# Side-chain changes in a minibinder against a Nisaea PAS domain-containing protein

The target was a PAS domain-containing protein from Nisaea.

Target sequence: MILGHYRADHKYQRVHRHACNRAEGLLAYWHASSKDGSIPDRNAFNPHALQKWLGFISVYKYVEKLDDFVNALEGTLITQITGQDWTGKLASDVDRRFGSTFLDDLHDIRVSRAPLMDHVKIYQKDYKSATRLLLPIANKGSQEVDQVFLGLFPDWS

Starting minibinder: FFFDFSSLLSSSSSSSSSSEEREKEVKKAQKRQKKREKLLEKLPEKFSSSSDEESEEEKLEKKQILRDQINLQLELEEEEEEQQ

Co-folded model of the target and the binder:
């Protein structure tokens, strides 16, 4: 987790507020899709439902035999934000490259069964950051979290 | 020999097995991505706006949105196939 990067700049704070609003909208949709504490079904996160957030979303799918997550889909805006297309890579690949805790964060979502919204540094862009949203999602008819949706909303325009 | 070399060899095999599973998952993801890209190449490039007022940047943005929409739909269909 990267704390404190946004304390000093009024312009920066305003950009962060816009990223938070988009992230809050997607989080609200997750809650609306969750009933009685259930994990939303993957089918609720279809292209029509997610049209406001297209491109800002990646799908990480749990691979039990590796105890890791594979990037099954990466939105084009996430690739532009990070400067690299992570499709088909493992969360541990991200951690190996950047010394990050991304795999642990995804495991935490799977265990907690609850979304997380936080603020992260964009490792390939030294002075840029984003609001990150991690959403647990289950396969159709399952109560087990088998994937985590990543929303990544940049603080710049 | 009261110590079995077989158990030592089995341990080595287990390490190989883990590396093979990682490669299998990476290849699976790469194959799916290549399949998606082939399908996207076959889509008509006639999604141009009828308006000449659009900049090249606006046209590119619309293509990216459509691409993201189609990729998300394809990934959803891949999920459904795995459940069967």
């Amino acid at each position: 987790m990267i704390l404190g990067h946004y304390r000093a700049d009024h312009k920066y704070q305003r950009v962060h507020r816009h990223a938070c609003n988009r992230a809050e909208g997607l989080l609200a949709y997750w809650h609306a899709s969750s009933k009685d504490g259930s994990i939303p079904d993957r089918n609720a996160f279809n292209p029509h439902a997610l049209q406001k957030w297209l491109g800002f979303i990646s799908v990480y799918k749990y691979v039990e035999k590796l105890d890791d997550f594979v990037n099954a889909l990466e939105g084009t805006l996430i690739t532009q934000i990070t400067g690299q297309d992570w499709t088909g890579k493992l969360a541990s690949d991200v951690d190996r490259r950047f010394g990050s805790t991304f795999l642990d964060d995804l495991h935490d979502i799977r265990v907690s069964r609850a979304p997380l919204m936080d603020h992260v540094k964009i490792y390939q862009k030294d002075y840029k950051s984003a609001t990150r949203l991690l959403l647990p999602i289950a396969n159709k008819g399952s109560q087990e979290v088998d994937q985590v949706f990543l929303g990544l909303f940049p603080d710049w325009s | 020999f009261f110590f079995d070399f077989s158990s030592l060899l089995s341990s080595s095999s287990s390490s190989s097995s883990s590396s093979e599973e990682r490669e299998k998952e990476v290849k699976k993801a790469q194959k799916r991505q290549k399949k998606r890209e082939k399908l996207l190449e076959k889509l008509p490039e006639k999604f141009s706006s009828s308006s000449d007022e659009e900049s090249e940047e606006e046209k590119l943005e619309k293509k990216q949105i459509l691409r993201d929409q189609i990729n998300l739909q394809l990934e959803l269909e891949e999920e459904e196939e795995e459940q069967q």

All structures and changes in binding described here were computed, and none was measured.

## Round 1: A29I + E80Q

The A29I + E80Q changes boosted predicted affinity for the target, and the variant became the current lead. In the binder's second helix, Ala29 had rested against target Gly88, whereas the larger, branched isoleucine packed on target Val70. In the third helix, Glu80 had only grazed target Asn43, but glutamine, whose amide can both donate and accept, formed a hydrogen bond with it. Either change could have supplied the gain, which came despite the loss of a salt bridge between binder Arg22 and target Asp93.

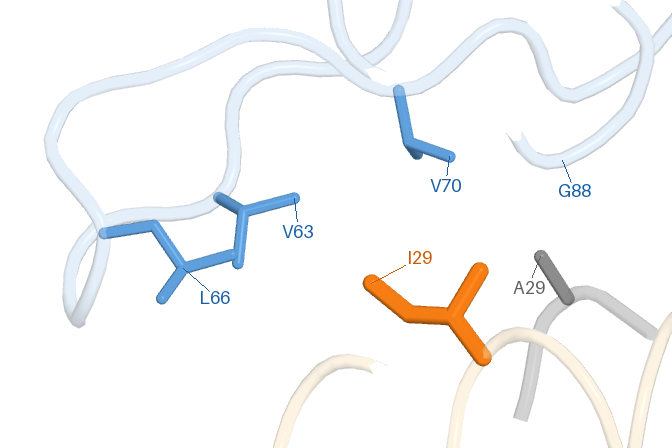
The A29I change near target Val70 and Gly88, with the old side chain gray, the new one orange and target residues blue. In every panel, a dashed line is a polar contact in that particular model; the discussion ignores those that don't recur across predictions.

## Round 2: E25K + R36Q + Q64I + E79K

The modelled interaction of the E25K + R36Q + Q64I + E79K variant lost strength against the current lead. Binder Lys25 kept the contact with target Val63 but left Lys65 and Leu66. Binder position 36 lost its hydrogen bond to the backbone of target Ala72, and position 64 traded one with target Gln80 for packing on Leu77. Charge reversal at binder position 79 replaced a salt bridge to target Lys61 with one to Asp146. The new contacts apparently did not repay those surrendered.

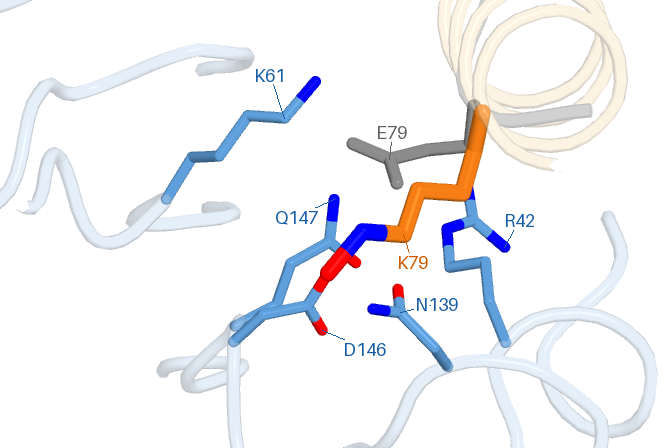
The E79K change among target Arg42, Lys61, Asn139 and Asp146.

## Round 3: Q64H + D68S + Q69L + E79Y

Q64H + D68S + Q69L + E79Y merited a look because it impaired predicted binding. Binder Asp68 had lain against target Gly55 and hydrogen-bonded to both the side chain and backbone of Thr76. The shorter serine kept only the side-chain bond. Binder Tyr79 found hydrogen bonds at target Asn139 and Lys140 but could not form the Lys61 salt bridge. These losses may have outweighed the added packing of binder His64 on target Leu77 and binder Leu69 on target Leu54.

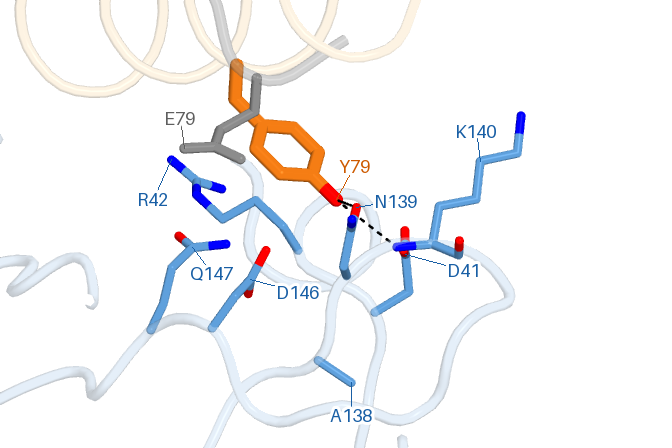
The E79Y change beside target Arg42, Asn139 and Lys140.

## Round 4: E25L + Q33I + R36H + N71K

The E25L + Q33I + R36H + N71K variant was predicted to bind far less avidly than the current lead. Binder Gln33 and Arg36 had both hydrogen-bonded to the backbone of target Ala72. Isoleucine merely packed there, and histidine made no lasting contact. Binder Leu25 also let go of target Val63, while Lys71 touched target Leu73 as asparagine had. Exposed backbone on a strand favors polar partners, so their removal was a plausible cause, though not an isolated one.

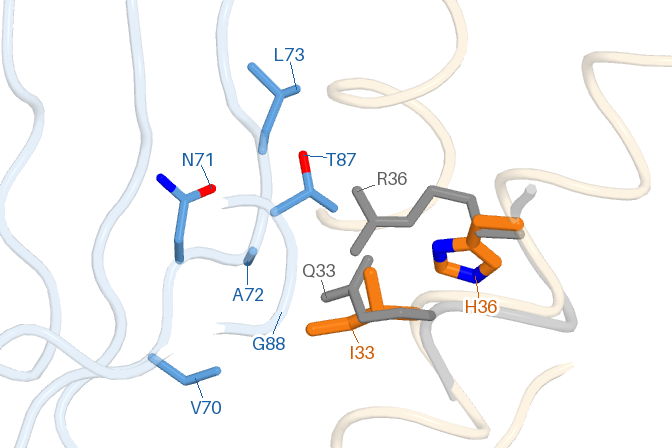
The Q33I and R36H changes near target Ala72 and Thr87.

## Round 5: R22K + E75L + L76E + E82R

With R22K + E75L + L76E + E82R, the computed affinity fell. Binder Leu76 had packed along target Arg42, Asn43 and Asn46, which glutamate hardly reached. Binder Arg82 turned a salt bridge with target Lys61 into a like-charge approach, although it paired with Asp146. Binder Leu75 gave up a salt bridge to target Arg42 for wider nonpolar packing, and Lys22 stayed on target Leu66. Positions 76 and 82 were the likelier liabilities.

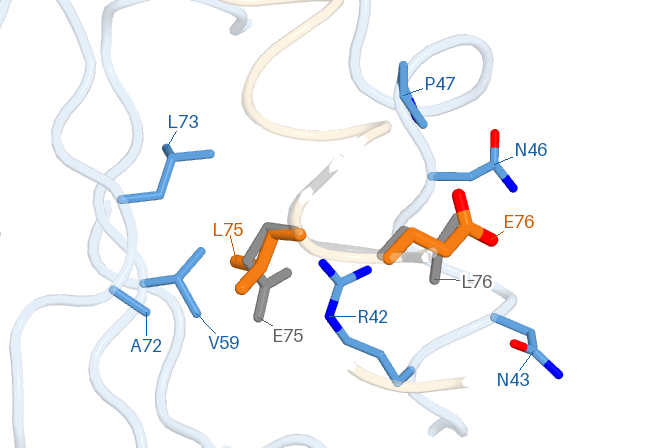
The E75L and L76E changes among target Arg42, Asn43, Asn46, Val59 and Leu73.

## Round 6: K62Q + Q64N

The K62Q + Q64N changes compromised predicted affinity. Binder position 62 had no persistent target contact in either form. Asparagine at binder position 64, a methylene shorter than glutamine, still packed on target Thr76 but lost the hydrogen bond to target Gln80. The bond from binder Gln33 to the target Ala72 backbone also disappeared, so the cost could not be assigned to position 64 alone.

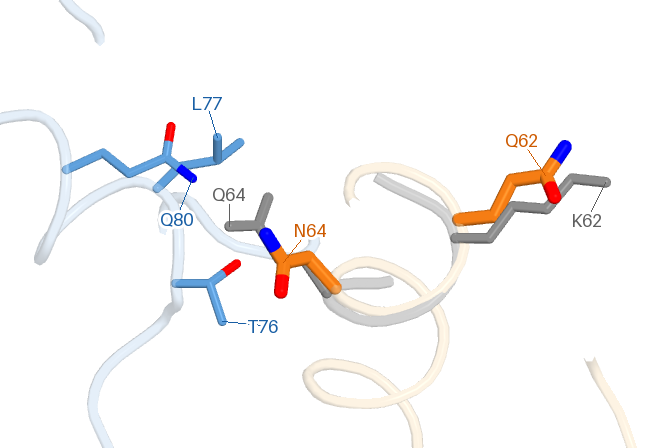
The Q64N and K62Q changes, with target Thr76, Leu77 and Gln80.

## Round 7: R22K + Q64M + D68H + L76D

The interaction of the R22K + Q64M + D68H + L76D variant was computed to be weaker than that of the current lead. Binder His68 exchanged aspartate's hydrogen bonds with target Thr76 for bonds to the Gly55 and Ile57 backbone, and binder Met64 spread across target Thr76, Leu77 and Gln80. Binder Lys22 lost touch with the target. Binder Asp76 formed a salt bridge with target Arg42 but abandoned leucine's packing on Asn43 and Asn46. As in round 5, an acid seemed a poor substitute for that leucine.

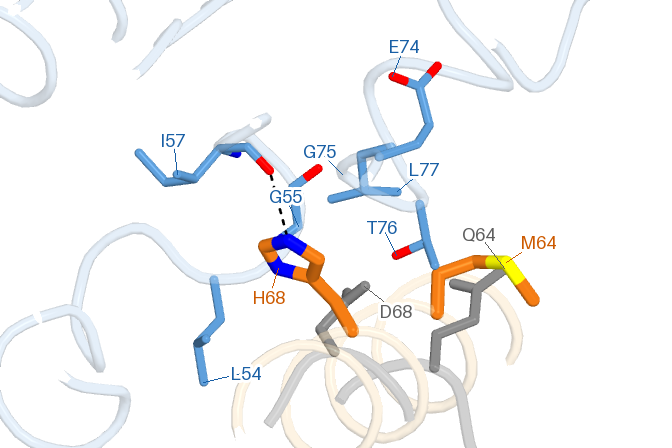
The D68H and Q64M changes near target Gly55, Ile57, Thr76 and Leu77.

## Round 8: R32M + E37M

R32M + E37M deserved attention because it weakened modelled binding. In the second helix, binder Met32 removed a like-charge approach to target Lys61, and Met37 packed on target Thr87, which glutamate had only brushed. Both looked favorable, and apart from binder Glu25 leaving target Val63, the contacts offered little explanation.

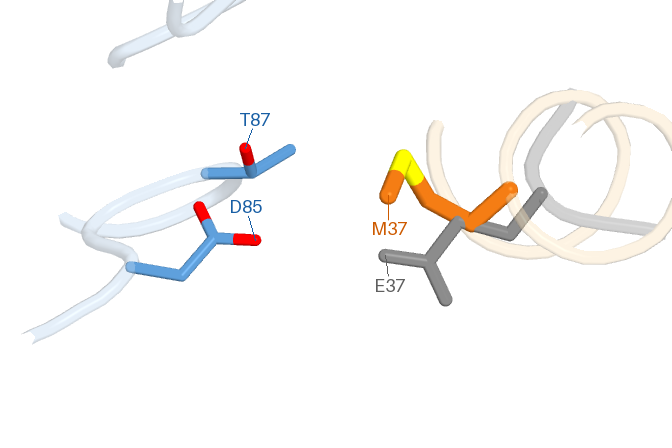
The E37M change beside target Asp85 and Thr87.

## Round 9: L72S + Q83E

The L72S + Q83E variant was expected to bind less avidly than the current lead. Binder Leu72 had occupied a nonpolar patch formed by target Pro47, Leu50 and Leu73. Serine touched Pro47 and Leu54 instead, bringing a hydroxyl to a surface that probably offered it little. Binder Glu83 retained the hydrogen bond to target Asn139 and added a salt bridge with Lys140, which made serine the more likely source of the loss.

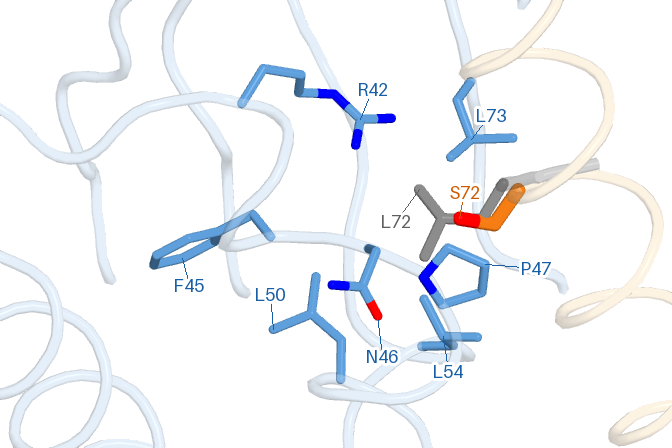
The L72S change among target Pro47, Leu50, Leu54 and Leu73.

## Round 10: L40M + Q64N + Q69N + E75L

With L40M + Q64N + Q69N + E75L, predicted affinity rose, and this variant became the current lead. Binder Glu75 had paired with target Arg42 and touched Leu73. Leucine gave up the salt bridge but packed on target Val59, Ala72 and Leu73, a nonpolar strand surface well matched to it. Binder Asn69 settled on target Leu54, which glutamine had only skimmed, Asn64 remained on target Thr76, and position 40 stayed clear of the target.

Leu75 was an attractive explanation, but no variant isolated it. Both E75L and Q64N had appeared in losing combinations, a reminder that a group's outcome need not describe each member.

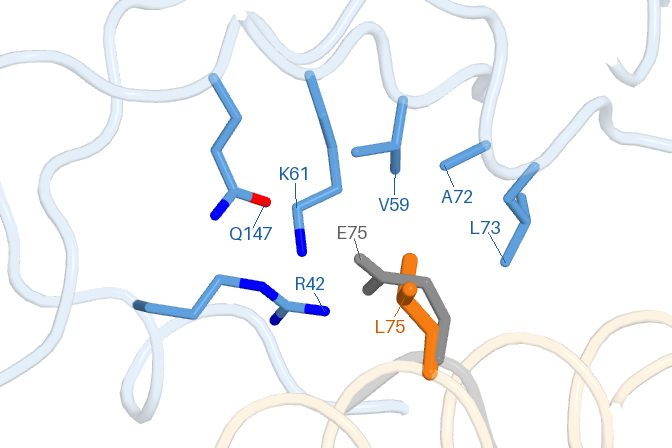
The E75L change among target Arg42, Val59, Ala72 and Leu73.

## Round 11: F1L + S51L

The F1L + S51L changes left predicted affinity about the same and were not carried forward. Both positions lay in binder loops and made no sustained target contact before or after, so the leucines presumably had nothing to recognize.

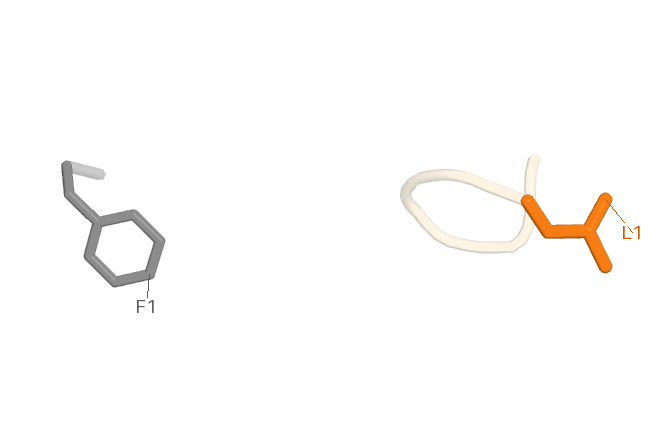
The F1L change, with the old binder laid onto the new pose and no target residue close enough to draw.

## Round 12: N71L + L75A + L76V + Q83R

The modelled interaction of the N71L + L75A + L76V + Q83R variant was far weaker than that of the current lead. The complex could not be placed with confidence, so new contacts could not be read. In the lead, binder Asn71 had touched target Leu73, Gln83 had bonded to target Asn139, and Leu75 and Leu76 had covered target Val59, Ala72, Leu73, Arg42 and Asn46. Shrinking both leucines may have removed essential packing, while Arg83 may have been unwelcome near target Lys140.

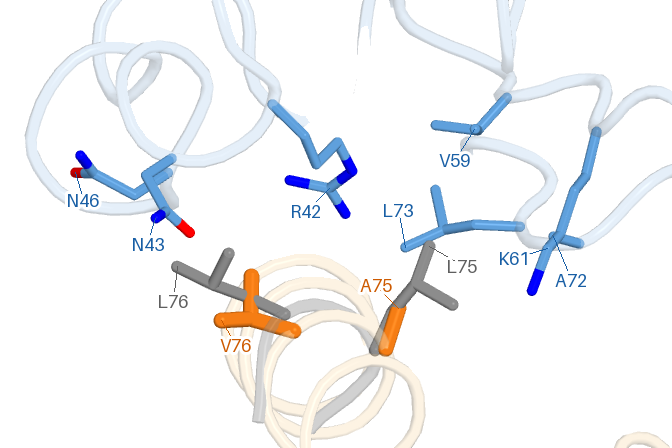
The L75A and L76V changes, with target Arg42, Asn46, Val59 and Leu73.

## Round 13: L72A + Q73M

L72A + Q73M was instructive because it scarcely moved predicted binding, and the lead stood. Binder Ala72 left target Leu50 and Leu73 and touched Pro47 and Leu54, while Met73 loosened glutamine's contact with target Pro47. Alanine thus had the same neighbors as serine in round 9. Polarity may have mattered more than size here, although the lead and the accompanying change differed.

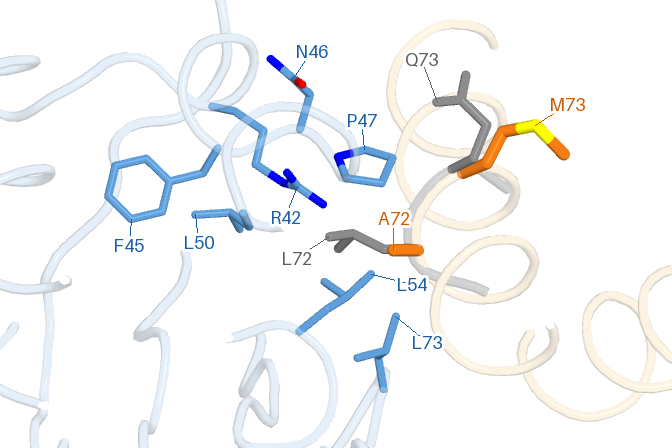
The L72A and Q73M changes near target Pro47, Leu50, Leu54 and Leu73.

## Round 14: S6D + S14D

The S6D + S14D variant was predicted to bind about as well as the current lead and was not retained. Neither position, in the binder's first and second helices respectively, engaged the target as serine or aspartate. The added charge was probably too remote to matter.

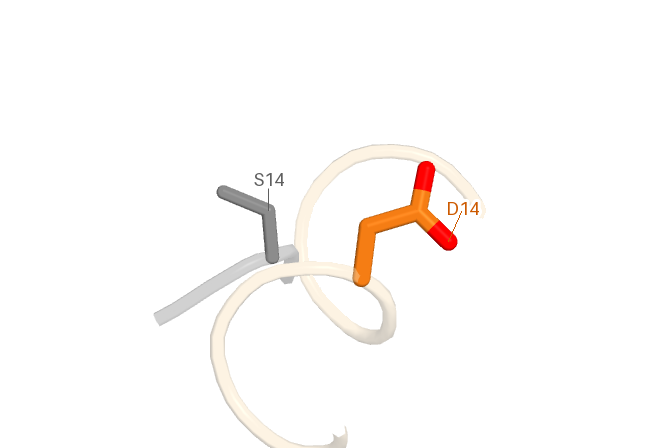
The S14D change, with no target residue near enough to be shown.

## Round 15: S18G + E21S + L72A + Q83E

With S18G + E21S + L72A + Q83E, computed affinity stayed roughly where it was, and the lead was unchanged. Binder position 18 only grazed target Leu66 in either form, and Ser21 relaxed glutamate's packing on target Val63, Lys65 and Leu66. Binder Ala72 again touched target Pro47 and Leu54, while Glu83 lost the hydrogen bond to target Asn139 and rested on Lys140. None of the lost contacts appeared indispensable.

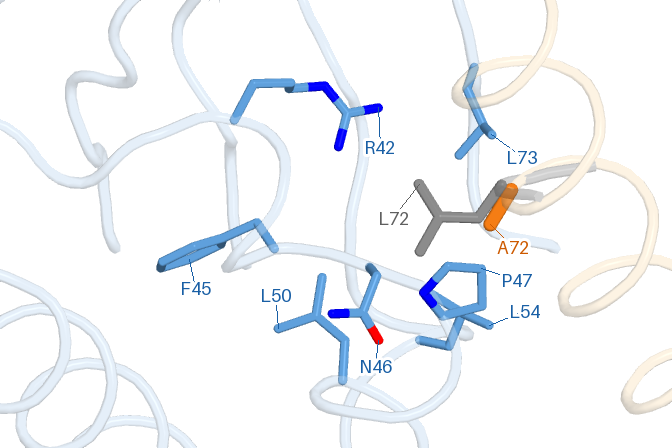
The L72A change beside target Pro47, Leu50, Leu54 and Leu73.

## The final design

The best design was the round 10 variant, which carried A29I + L40M + Q64N + Q69N + E75L + E80Q. It was predicted to bind far better than the starting minibinder, with a confidently modelled interface.

Final sequence: FFFDFSSLLSSSSSSSSSSEEREKEVKKIQKRQKKREKLMEKLPEKFSSSSDEESEEEKLEKKNILRDNINLQLLLEEEQEEQQ

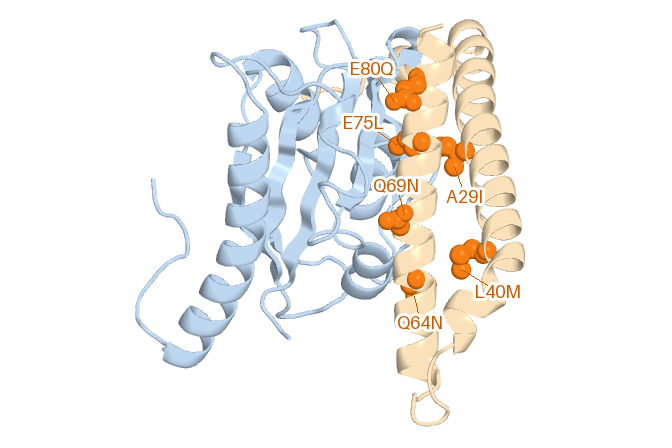
The final complex, with the target pale blue, the binder pale orange and side chains that differ from the start as orange spheres.

## What the predictions favored

The binder's third helix carried most of the interface. The predictions favored leucine at position 75 against target Val59, Ala72 and Leu73, and leucine at 76 against target Arg42 and Asn46. Binder position 72 accepted leucine or alanine beside target Pro47. Polar residues surrounded this core: binder Asp68 bonded to target Thr76, Glu79 bridged target Arg42 and Lys61, and Gln80 and Gln83 bonded to target Asn43 and Asn139, respectively.

On the second helix, the preferred binder had isoleucine at 29 against the target's Val70 to Ala72 strand, glutamate at 25 by target Val63, and a hydrogen-bond donor for the target Ala72 backbone, finally binder Arg32.

Although the evidence came from combined changes, the predictions argued against acids at binder position 76, shrinking 75 and 76 together, serine at 72, replacing Asp68 or Glu79, and stripping the polar side chains that faced the target Ala72 backbone.